A tryptophan beside a proline, on a loop of the inhibitor of cysteine peptidase from Pseudomonadota, was the landmark of the site faced by this antibody Fv. All structures were modelled, and all effects on binding were predicted from them rather than measured.

Target: MSDRVVTRNDQGRTITVQTGDAIVLRIEENLSTGYNWDIAAESGPVLALQHSEHVAATGGLMGCSGMRLLHFVAQAPGSQPIRLQLRRPWDPPNQAIDQFSVTVVVN

Starting design: VH: EVQLVESGGGLVKPGGSLKLSCAASGFIISDYFMSWVRQSPEKRLEWVAEVTPKPGYTYYPDTLTGRFTISRDNAKNTLYLEMTSLRSEDTAMYYCASEYNENNYWGQGTLVTVSA VL: DIVMTQSPSSLAVSVGEKVTMSCRSSQSLSRKYQNVNFLAWFQQKPGQSPKMLIYWASYRLSGVPDRFTGSGSGTDFTLTISSVQAEDLAVYYCKQYYKPHTFGGGTKLEIK

Numbering is sequential along each chain, and residues without a heavy-chain or light-chain label belong to the target. The landmark, W90, lay with R88 and P89 at the junction of the two antibody chains.

## Candidate 1

Light-chain Q34N/Y59F altered a CDR-L1 glutamine hydrogen-bonded to R68 and the W37 backbone, and a CDR-L2 tyrosine resting on L31 and M62. The pair was predicted to weaken binding relative to the starting design. No reliable pose emerged, so neither the shorter amide nor the missing hydroxyl could be blamed.

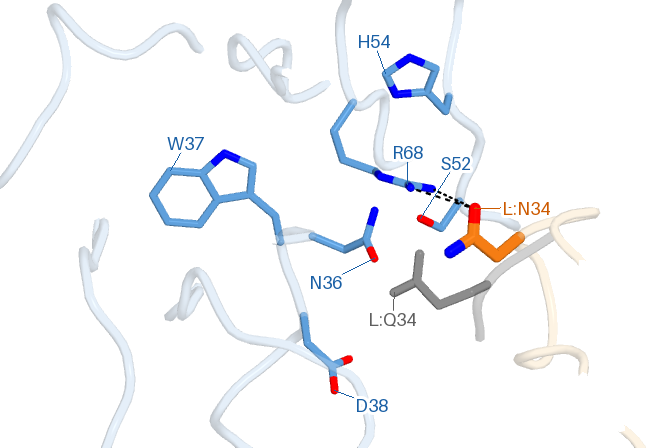
Light-chain Q34N near W37 and R68, with the old side chain gray, the new one orange and target residues blue. Throughout, dashed lines are the polar contacts of just the one model drawn; the description keeps to bonds found in a majority of the models.

## Candidate 2

Heavy-chain E102D/light-chain P100L changed a CDR-H3 glutamate that touched S32 and hydrogen-bonded to the G63 backbone, and a CDR-L3 proline lying against W90. The result was a predicted loss, with the placement uncertain. Aspartate may have lacked reach, or leucine may have fitted the tryptophan less neatly than proline's ring.

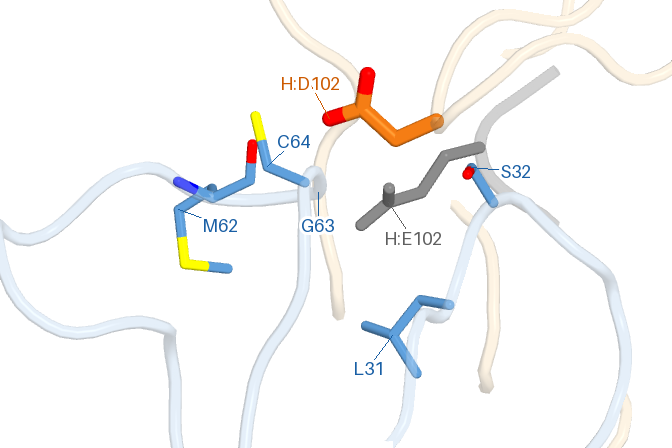
Heavy-chain E102D near S32 and G63, overlaid on the earlier pose.

## Candidate 3

Heavy-chain T52D/light-chain R31L replaced a CDR-H2 threonine grazing Y35 and R88, and a CDR-L1 arginine that touched P89 and formed a salt bridge with D38, though close to the like-charged R87. The complex showed impaired predicted binding and no dependable pose. Leucine cannot form that salt bridge, which may have outweighed any relief of repulsion.

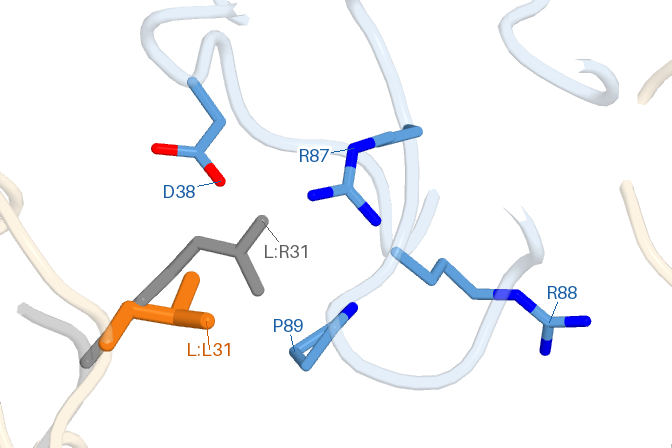
Light-chain R31L near D38, R87 and P89.

## Candidate 4

Light-chain F38I/Y55R exchanged a CDR-L1 phenylalanine against P89 and a framework tyrosine just brushing L31. The variant was a weaker predicted binder than the starting design. Its geometry was unresolved, but aromatic faces suit proline rings, and isoleucine offers none.

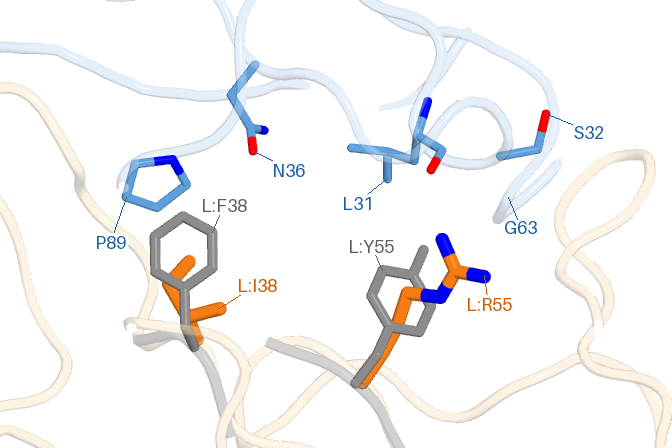
Light-chain F38I/Y55R near P89 and L31, overlaid on the earlier pose.

## Candidate 5

Heavy-chain E102Q/light-chain Y33F took the charge from the glutamate beside S32 and G63, and the hydroxyl from a CDR-L1 tyrosine that touched L49 and hydrogen-bonded to E42 and, through its backbone, S52. The binder proved inferior in prediction and could not be placed reliably. Shapes were nearly preserved, so altered polar interactions were a possible cause.

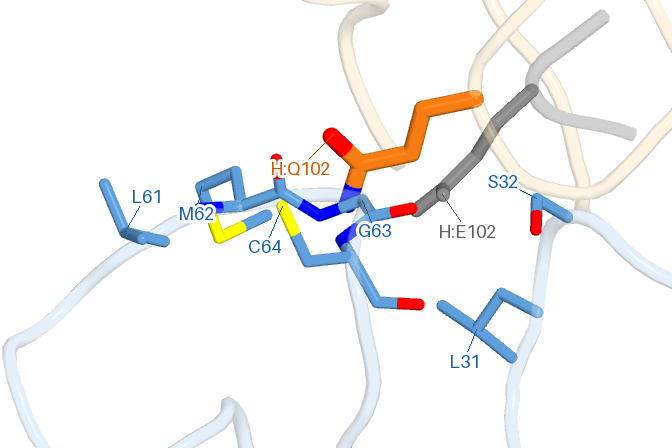
Heavy-chain E102Q near S32 and G63, overlaid on the earlier pose.

## Candidate 6

With heavy-chain E102T/light-chain P100L in place of the glutamate at S32 and G63 and the proline at W90, the binder was predicted to underperform the starting design. No trustworthy pose was found. The leucine shared with candidate 2 was a suspect, but so was another short side chain in CDR-H3.

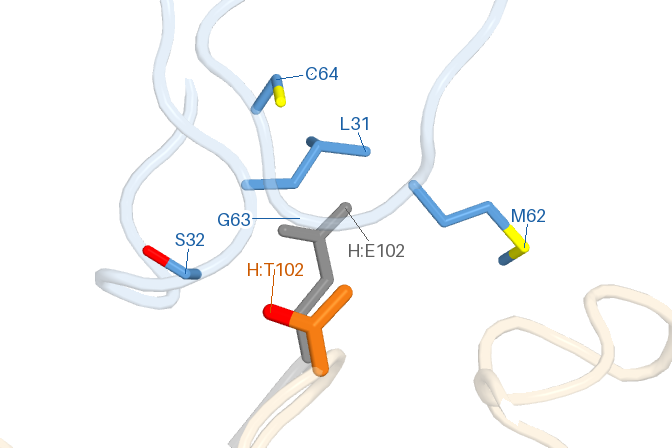
Heavy-chain E102T near S32, M62 and G63.

## Candidate 7

Light-chain F38M/P100F changed the residues touching P89 and W90, respectively. In the computational screen, it was predicted to weaken binding, and the pose remained doubtful. Both replacements were hydrophobic, suggesting that this loop needed a particular shape as well.

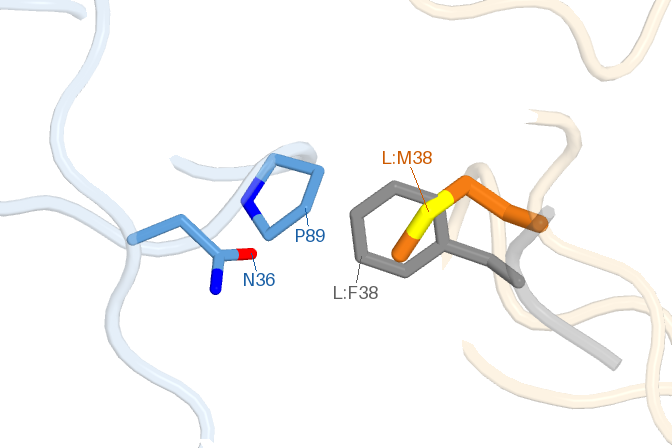
Light-chain F38M near N36 and P89.

## Candidate 8

Heavy-chain Y57Q/light-chain Y55I replaced a CDR-H2 tyrosine against Q95 and the framework tyrosine skimming L31. Computed binding fell short of the starting design. With no settled pose, the contacts offered no explanation.

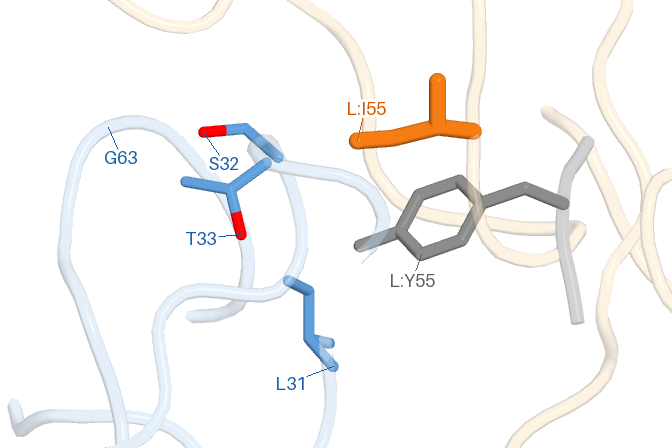
Light-chain Y55I near L31 and S32.

## Candidate 9

Light-chain Q34N/V36L shortened the glutamine bonded to W37 and R68 and enlarged a CDR-L1 valine that scarcely reached R68. The complex showed improved predicted binding and became the best design so far.

Light-chain N34 hydrogen-bonded to N36 and, through its backbone, R68. Light-chain L36 lay against the target's L31 and N36, while light-chain R31 gained hydrogen bonds to N36 and the R87 backbone. The longer leucine probably filled space and helped seat the loop. Light-chain Q34N had also appeared in candidate 1, so its partner mattered, but neither substitution was isolated. Both were carried forward.

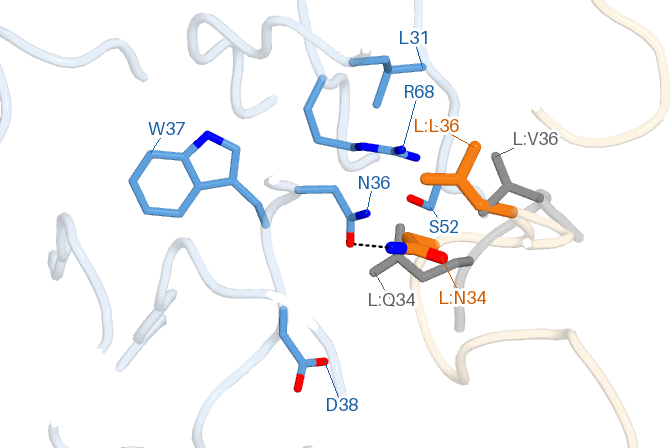
Light-chain Q34N/V36L near L31, N36 and R68.

## Candidate 10

Heavy-chain Y57R/N101G replaced the tyrosine against Q95 and a CDR-H3 asparagine that touched S32 and hydrogen-bonded to the L31 backbone. The variant was a much stronger predicted binder than candidate 9 and became the best design so far, with both substitutions retained.

The arginine still lay against Q95, the glycine only grazed S32, and heavy-chain Y59 lost its hydrogen bond to Q95. These contacts did not explain the gain. Glycine may have eased the CDR-H3 backbone, or arginine may have suited a loop bearing the acidic D91.

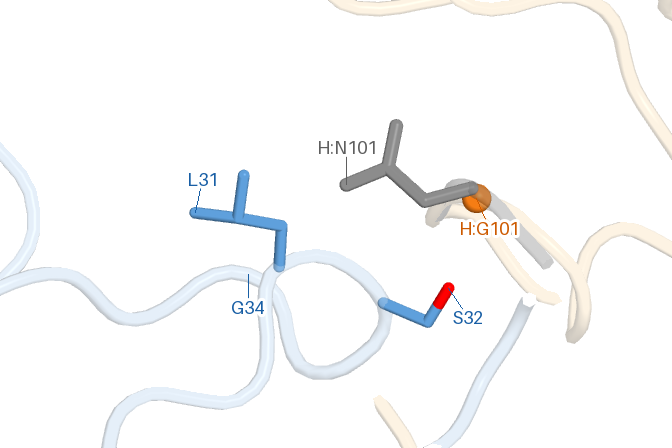
Heavy-chain N101G near L31, S32 and G34.

## Candidate 11

Heavy-chain E102D/N103K altered the glutamate, now against S32 and M62, and a neighbouring asparagine with no lasting target contact. The binder proved far inferior to candidate 10 in prediction.

The pose shifted, the aspartate met L31 and S65, and the lysine found no stable partner. New contacts formed at Q95, H54 and G34, but heavy-chain F33, Y59 and Y100 lost their packing against R88, W90 and G34, respectively. Giving up this central aromatic packing probably cost more than the additions returned.

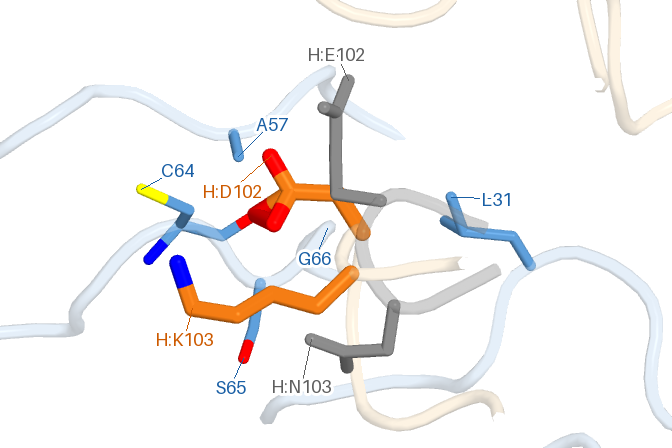
Heavy-chain E102D/N103K near L31 and S65, with the old binder overlaid on the new pose.

## Candidate 12

Heavy-chain E102D/light-chain P100L again replaced the glutamate at S32 and M62 and the proline at W90, this time in candidate 10. The binder was predicted to underperform it by a wide margin and lacked a credible pose. The intervening substitutions had apparently not made this pair tolerable.

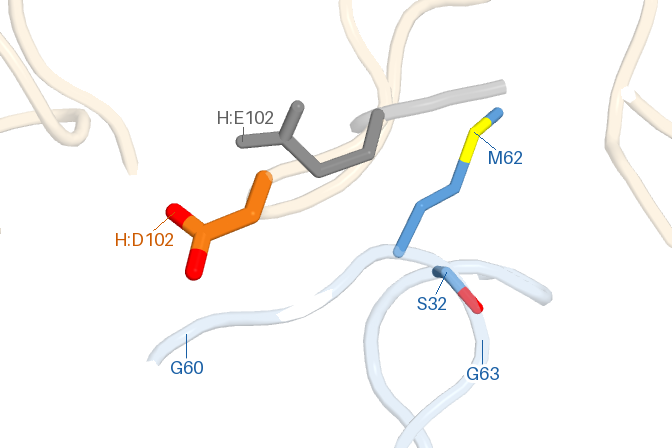
Heavy-chain E102D near S32, M62 and G63.

## Candidate 13

Heavy-chain G101N/light-chain R31K changed the glycine skimming S32 and the arginine that engaged N36, D38, P89 and the R87 backbone. The pair was predicted to weaken binding greatly.

Asparagine recovered its contacts with L31 and S32. Lysine kept a hydrogen bond to N36 and still touched D38 and P89, but lost the salt bridge and the bonds to the target backbone. Its single amine probably could not replace arginine's broad guanidinium group, although undoing the glycine may also have contributed.

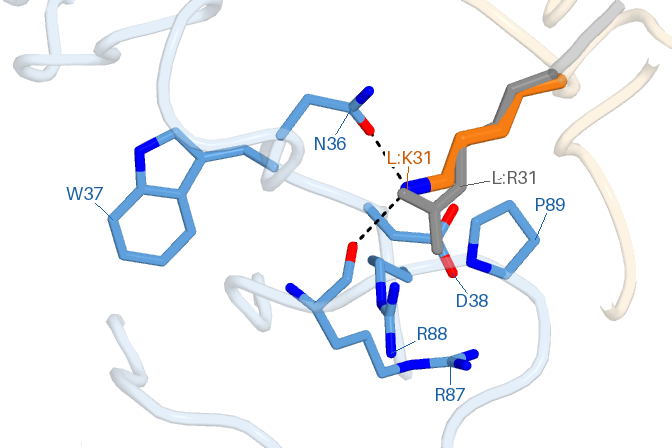
Light-chain R31K near N36, D38 and R87.

## Candidate 14

Heavy-chain E50K/G101R replaced the CDR-H2 glutamate salt-bridged to R88 and the glycine beside S32. The result was a large predicted loss against candidate 10, without a convincing pose. Lysine facing R88 would turn attraction into repulsion, and arginine may have crowded the glycine's position.

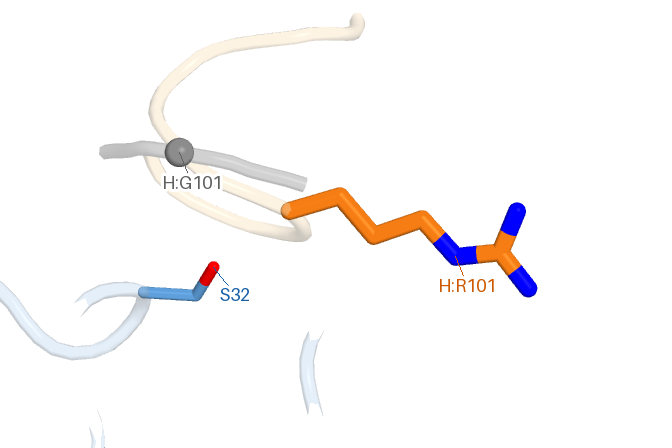
Heavy-chain G101R near S32, overlaid on the earlier pose.

## Candidate 15

Heavy-chain F33L/E102P changed a CDR-H1 phenylalanine against Y35 and R88, and the glutamate against S32 and M62. The complex showed impaired predicted binding relative to candidate 10.

In a shifted pose, leucine touched T33 and G34 and made a backbone hydrogen bond with S32, while proline only brushed S32 and G63. Heavy-chain Y32 and T52 gained contacts, but light-chain R31 lost hydrogen bonds to N36 and R87, and light-chain Y33 its bond to S52. The shift seemed to have loosened CDR-L1.

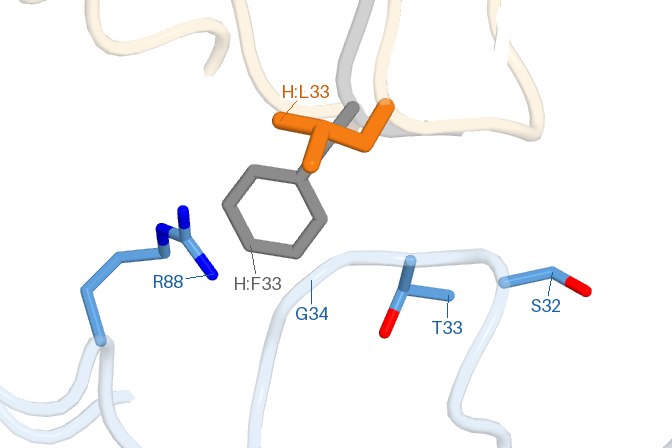
Heavy-chain F33L near S32, T33, G34 and R88, with the old binder overlaid on the new pose.

## Candidate 16

Light-chain R31G/P100F replaced the arginine spanning N36, D38, R87 and P89, and the proline against W90. The variant was a much weaker predicted binder than candidate 10.

Phenylalanine still touched W90, and heavy-chain R57 gained a salt bridge with D91, but glycine held no persistent contact. Loss of the light-chain arginine's network was the likeliest cause, though it was not tested alone.

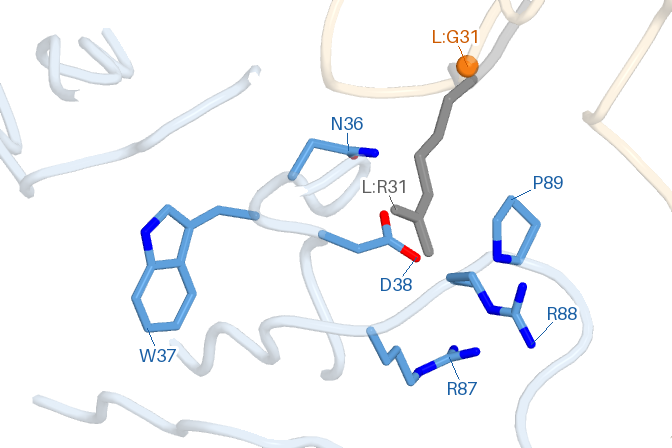
Light-chain R31G near N36, D38, R87 and P89.

## The resulting design

Candidate 10 was the best overall, carrying light-chain Q34N/V36L and heavy-chain Y57R/N101G. Its predicted binding far exceeded that of the start, and its interface was modelled with moderate confidence.

Final design: VH: EVQLVESGGGLVKPGGSLKLSCAASGFIISDYFMSWVRQSPEKRLEWVAEVTPKPGRTYYPDTLTGRFTISRDNAKNTLYLEMTSLRSEDTAMYYCASEYGENNYWGQGTLVTVSA VL: DIVMTQSPSSLAVSVGEKVTMSCRSSQSLSRKYNNLNFLAWFQQKPGQSPKMLIYWASYRLSGVPDRFTGSGSGTDFTLTISSVQAEDLAVYYCKQYYKPHTFGGGTKLEIK

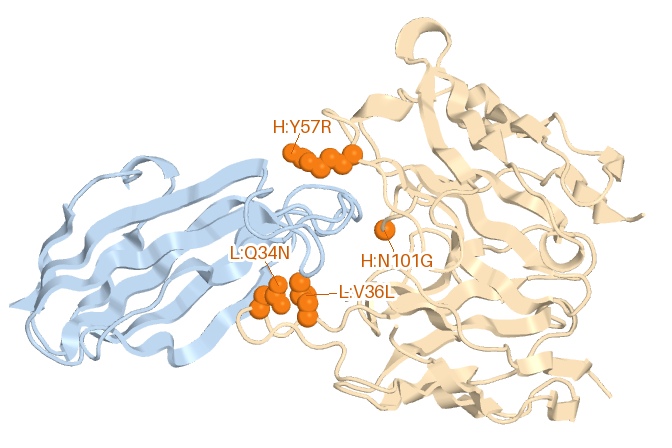
The final complex, with the target pale blue, the binder pale orange and side chains differing from the start as orange spheres.

## What the target wanted

The predictions favored an acid and rings around the R88–W90 loop. Heavy-chain E50 paired with R88, which heavy-chain F33 and Y100 also touched. Light-chain F38 and Y98 covered P89, and heavy-chain Y59 and light-chain P100 met W90.

Alongside, they favored arginine at light-chain 31 to link N36, D38 and the R87 backbone, tyrosine at light-chain 33 against L49, and hydrophobic cover for the target's L31 from light-chain L36, W56 and Y59. The gains came in pairs: a shorter amide with a longer aliphatic side chain at light-chain 34 and 36, and arginine with glycine at heavy-chain 57 and 101.

The predictions argued against a positive charge at heavy-chain 50 and against replacing light-chain R31, F38 or P100 or heavy-chain E102. Every such candidate fared worse, although each carried a second substitution, so these cautions remained inferences.